Shaping a Minibinder Against NusB

The target, transcription antitermination factor NusB from a Clostridiales bacterium: MRSAAREVVFKYIFSRNFNGEDPALYRSLCEEFKLKGDSKIFADKLLKTVISHNDEILKEIESLVVGYKLDRIYNADRCLLVMAIAELKYMDTPVAVVIDEAVVLAGTYSTDKSVDFVNGVLAKYAADLKCTK

The starting binder, a helical protein of 70 residues: SEEREELLVEATLLGMRYARALRRAGLPPEESEELLRAQEDEARRLAEEEGIDFDEALPEKFRAGIEAIQ

The binder's first helix lies across a largely nonpolar patch formed by target F10, K11, F14 and Y109, and reaches a polar loop at target S110 and T111. The binder's next turn meets target Y74, while its second and third helices touch target F18.

Every structure and outcome here is a computer prediction, with nothing measured in the laboratory. All mutations are in the binder, and each mutant is compared with the baseline, the best design so far.

Q: What happens when R4->Y and F62->H are made together?

A: Predicted affinity is essentially unchanged. In the first helix, binder R4 forms a salt bridge with target D22, whereas Y4 only grazes target A24. In the third, H62 gives up the packing of F62 on target F18. Binder R37 now reaches F18 and binder R23 gains a hydrogen bond to target T111, which may offset the losses. The baseline stays.

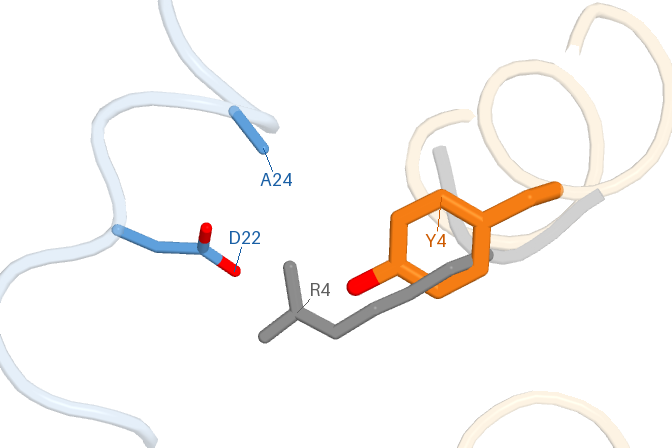
R4->Y beside target D22 and A24, with the old side chain gray, the new one orange and target residues blue. Each close-up shows one of several predicted models, with close polar atoms joined by dashes; the discussion ignores those that don't recur across predictions.

Q: How does P28->V, in the loop after the first helix, fare?

A: The modelled interaction gets much weaker, and the mutant cannot be placed reliably. Binder P28 hardly touches target Y74, so lost contact explains little. Proline restricts the backbone and may hold this loop in shape.

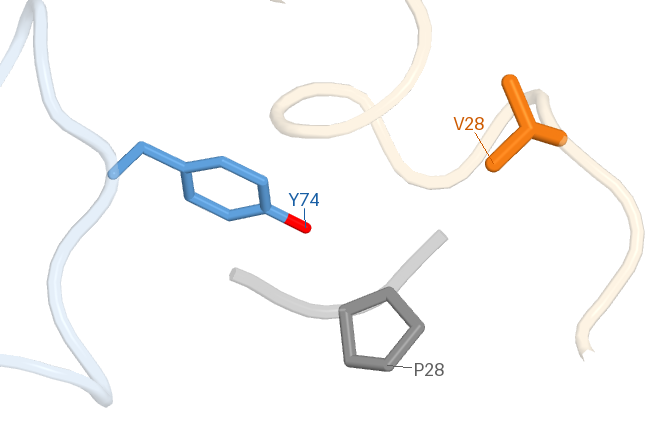
P28->V near target Y74, overlaid on the baseline pose.

Q: What does R24->Y do near the end of the first helix?

A: By the model, this mutant is far less likely to bind. Binder R24 only brushes target T111, and no dependable pose emerges with tyrosine. A rigid ring may suit this polar edge poorly, but the contacts do not settle the cause.

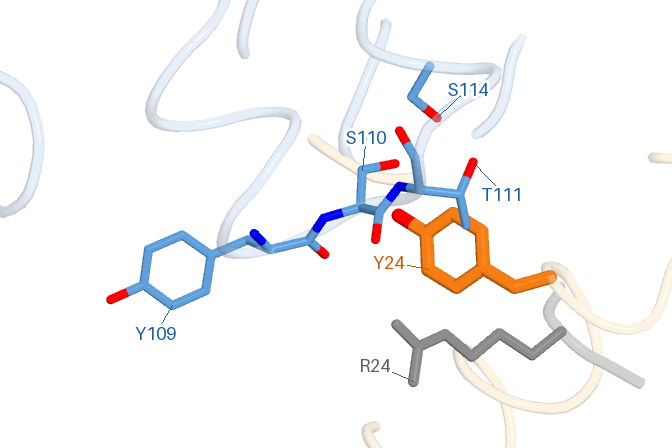
R24->Y near target S110 and T111, overlaid on the baseline pose.

Q: What is the effect of M16->F, in the middle of the first helix?

A: The modelled interaction holds about steady. Binder F16 packs against the same target residues as methionine: F10, K11, F14 and Y109. Binder L13 loses its contact with K11. The patch seems to accept an aromatic ring without rewarding it, and M16 remains.

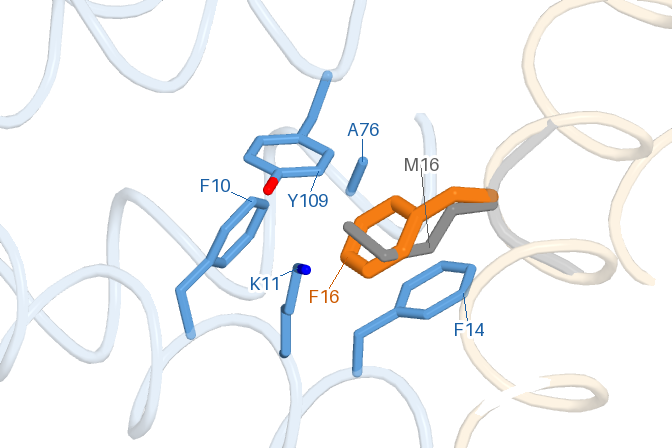
M16->F among target F10, K11, F14 and Y109.

Q: What follows from R44->D in the second helix?

A: Predicted binding hardly moves. Binder R44 just skims target F18, and D44 has no lasting contact. The position is probably too peripheral for a charge reversal to matter, and the baseline is unchanged.

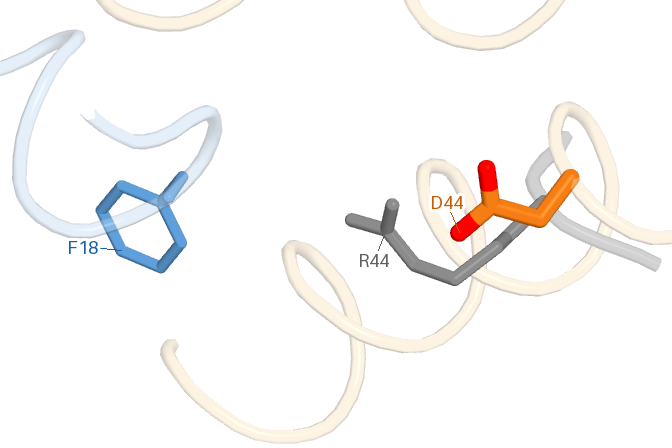
R44->D near target F18.

Q: How does the design respond to S32->F, early in the second helix?

A: The mutation is predicted to impair binding severely, leaving no trustworthy pose. Binder S32 lies at the edge of target Y74. There may be too little room between the two proteins for a phenyl ring.

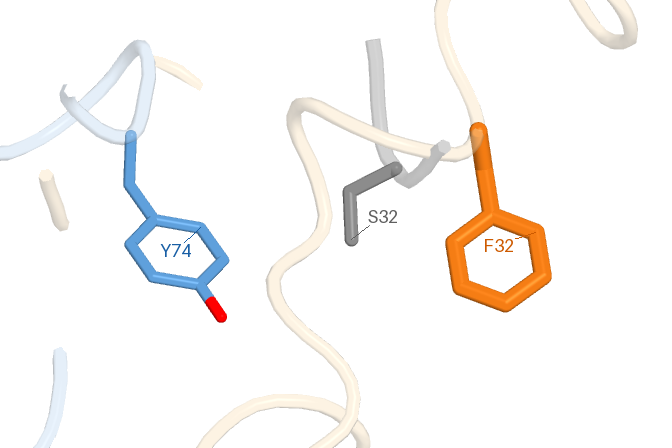
S32->F beside target Y74, overlaid on the baseline pose.

Q: What about S32->A combined with E33->W?

A: Predicted affinity is lower. Binder A32 touches target Y74 as lightly as serine does. Binder E33 only grazes target R78, while W33 packs against target N17, F18 and N75. Binder R23 adds contacts with target T111 and S114, but binder F62 leaves F18. Added contacts need not make a better design, and neither mutation can be blamed separately.

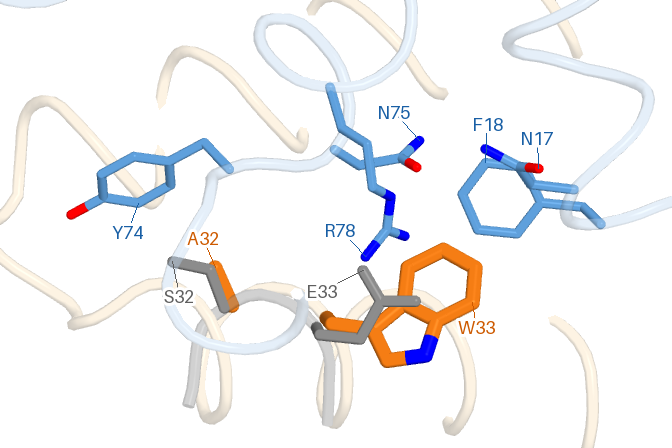
S32->A and E33->W with target N17, F18, Y74, N75 and R78.

Q: How does S32->D turn out?

A: The modelled interaction weakens sharply, and the binder has no reliable placement. Aspartate brings a charge that is costly to bury next to target Y74. Since alanine, in its double mutant, at least retains a pose, the position appears to prefer small, uncharged side chains.

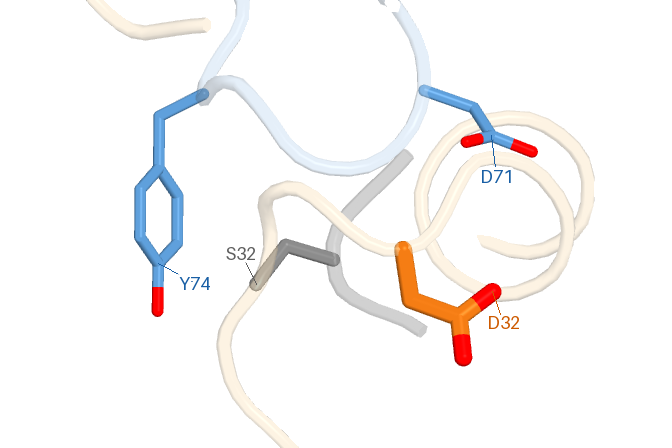
S32->D near target D71 and Y74, overlaid on the baseline pose.

Q: What comes of pairing E30->M with F62->K?

A: The pair is predicted to impair binding greatly, and the model finds no convincing complex. Binder E30, early in the second helix, barely reaches target D71, and binder F62 packs on target F18. The earlier H62 mutant tolerates losing that packing, so the trouble may be lysine's charge, the methionine, or both.

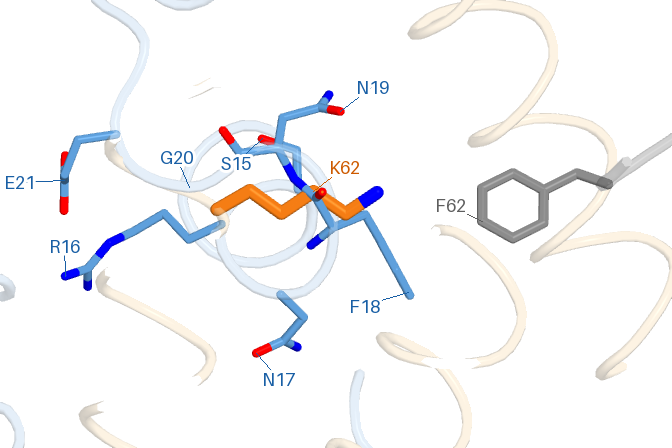
F62->K near target N17, F18 and N19, overlaid on the baseline pose.

Q: What do P28->A and P29->T do together?

A: This mutant is much less likely to bind, by the model, and its pose is uncertain. Binder P29 opens the second helix and rests on target R72, I73 and Y74, while P28 barely meets Y74. Replacing both may loosen the turn and spoil that fit, although their separate effects are unknown.

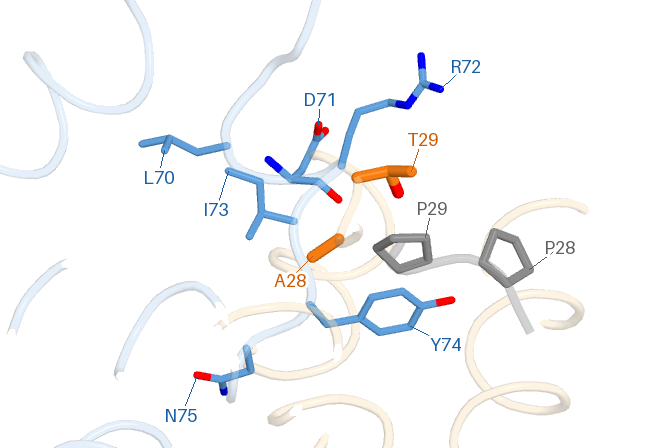
P28->A and P29->T beside target R72, I73 and Y74, overlaid on the baseline pose.

Q: What is the result of R20->E in the first helix?

A: Predicted affinity falls. Binder R20 hydrogen-bonds to the backbone of target T108 and S110, whereas glutamate, which cannot donate to backbone carbonyls, makes no stable contact. Binder R23 also loses its salt bridge to target D77 and its hydrogen bonds to S110 and S114. New contacts, from R23 to the target Y109 backbone and from binder L58 to target F18, apparently fail to compensate.

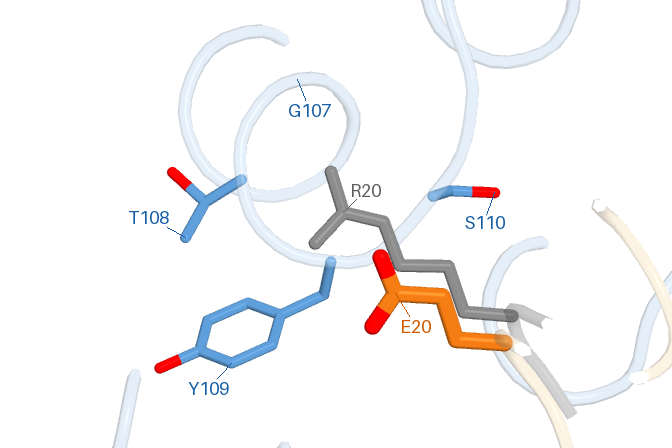
R20->E beside target T108, Y109 and S110.

Q: What does M16->L bring?

A: The modelled interaction gets much stronger. Binder L16 keeps methionine's packing on target F10, F14 and Y109 but no longer touches K11, and binder F62 comes away from target F18. The contacts alone do not explain the gain. Leucine is compact, less flexible and well suited to a helix, so it may fit these rings more snugly. This mutant becomes the baseline.

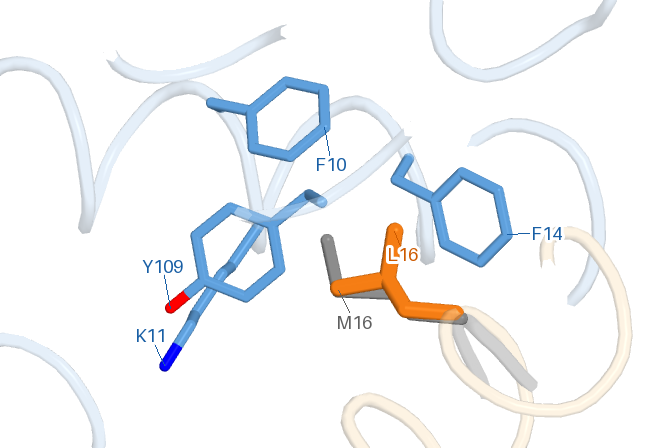
M16->L among target F10, K11, F14 and Y109.

Q: With L16 in place, how does R20->M fare?

A: Predicted affinity is far lower. Binder M20 packs on target Y109, but arginine's backbone hydrogen bonds to T108 and S110 vanish, along with its packing on S110. Binder L16 gains contact with target K11, and binder S32 loses its packing on target Y74. Both replacements tried at position 20 remove hydrogen-bond donors, which suggests those bonds matter.

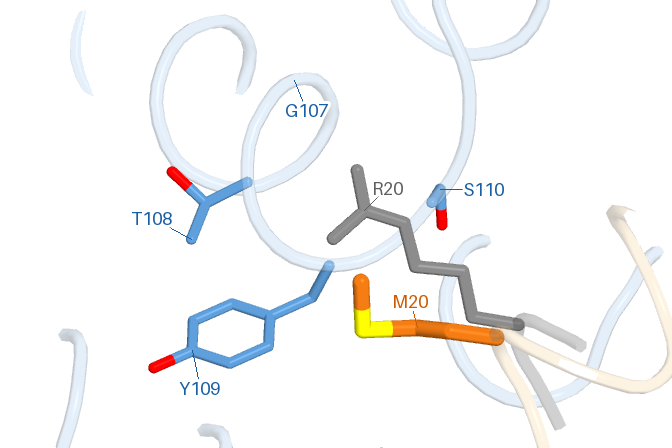
R20->M beside target T108, Y109 and S110.

Q: What happens with L16->Y?

A: The mutant is far less likely to bind, by the model, which cannot settle on a pose. Leucine's site among target F10, F14 and Y109 accepts phenylalanine about as well as methionine, so the ring alone is an unlikely cause. Tyrosine's hydroxyl may be buried without a partner or simply reach too far.

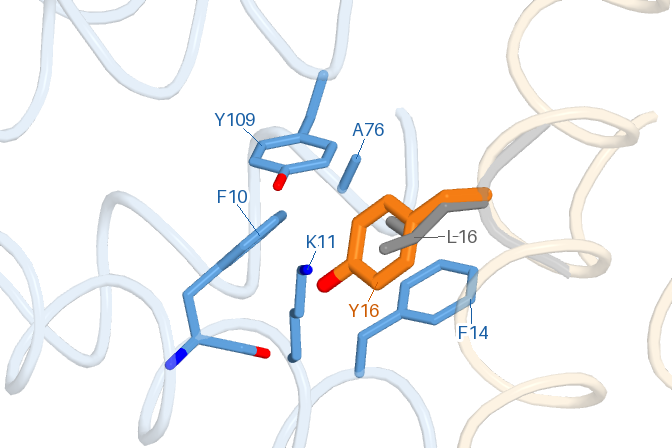
L16->Y among target F10, F14 and Y109, overlaid on the baseline pose.

Q: What does R23->Q do, late in the first helix?

A: It is predicted to improve binding. Binder Q23 retains arginine's hydrogen bonds to target S110, T111 and S114 and its packing on Y74 and T111. It gives up the salt bridge to D77 and the packing on S114. A shorter, neutral amide may serve this hydroxyl-rich spot with less cost for burial. Q23 joins L16 in the baseline.

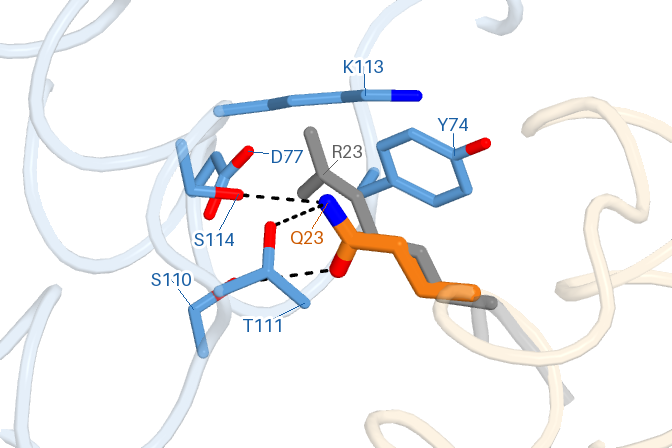
R23->Q with target Y74, D77, S110, T111 and S114.

Q: How do L27->V and E40->V fare together?

A: Predicted affinity is higher. In the loop, binder V27 keeps leucine's backbone hydrogen bond to target Y74. In the second helix, V40 packs on target F18 as glutamate does, and a nonpolar side chain plausibly suits that ring better. The gain comes despite binder E30 losing a salt bridge to target R72, and it cannot be assigned to either mutation alone. Both are kept.

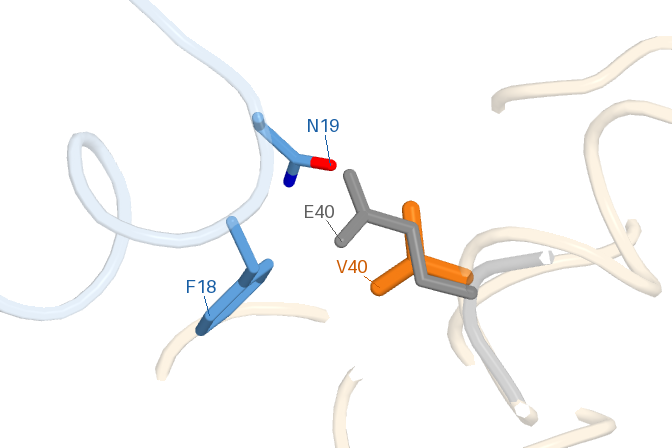
E40->V beside target F18 and N19.

The best design overall carries M16->L, R23->Q, L27->V and E40->V. Its predicted affinity is far higher than the starting binder's, and the model is confident of its interface.

The final sequence: SEEREELLVEATLLGLRYARALQRAGVPPEESEELLRAQVDEARRLAEEEGIDFDEALPEKFRAGIEAIQ

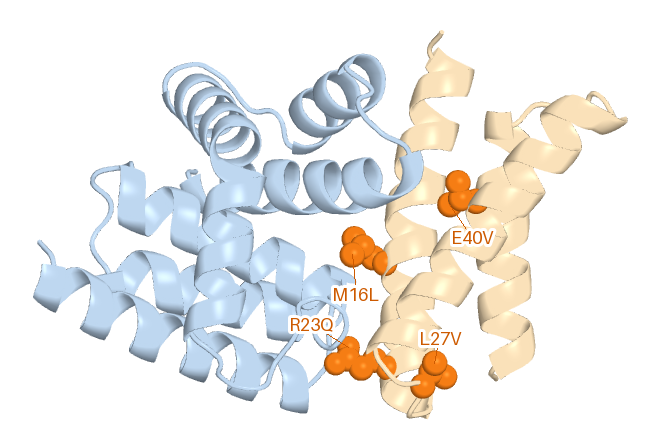
The whole final complex, with the target pale blue, the binder pale orange and side chains that differ from the start as orange spheres.

The predictions favor a compact, nonpolar side chain at binder position 16 against target F10, F14 and Y109, with leucine the best tried. At the target's polar loop, they favor arginine at binder position 20 to bond to the backbone, and glutamine at 23 to engage target S110, T111 and S114.

Around target Y74, they favor keeping binder P28 and P29, the backbone hydrogen bond from position 27, and a small, neutral residue at 32. Valines at binder positions 27 and 40, the latter against target F18, are favored as a pair. Binder L8, V9, T12, L13 and A19 supply further packing, though none is varied here. Binder positions 4 and 44 appear more forgiving.

The changes to avoid, by the model, are tyrosine at binder position 16 or 24, loss of the donors at 20, bulk or negative charge at 32, and replacement of the prolines in the turn. The pairs S32->A with E33->W and E30->M with F62->K are also disfavored. Overall, the predictions seem to reward close fit and well-placed hydrogen bonds more than larger side chains or additional salt bridges.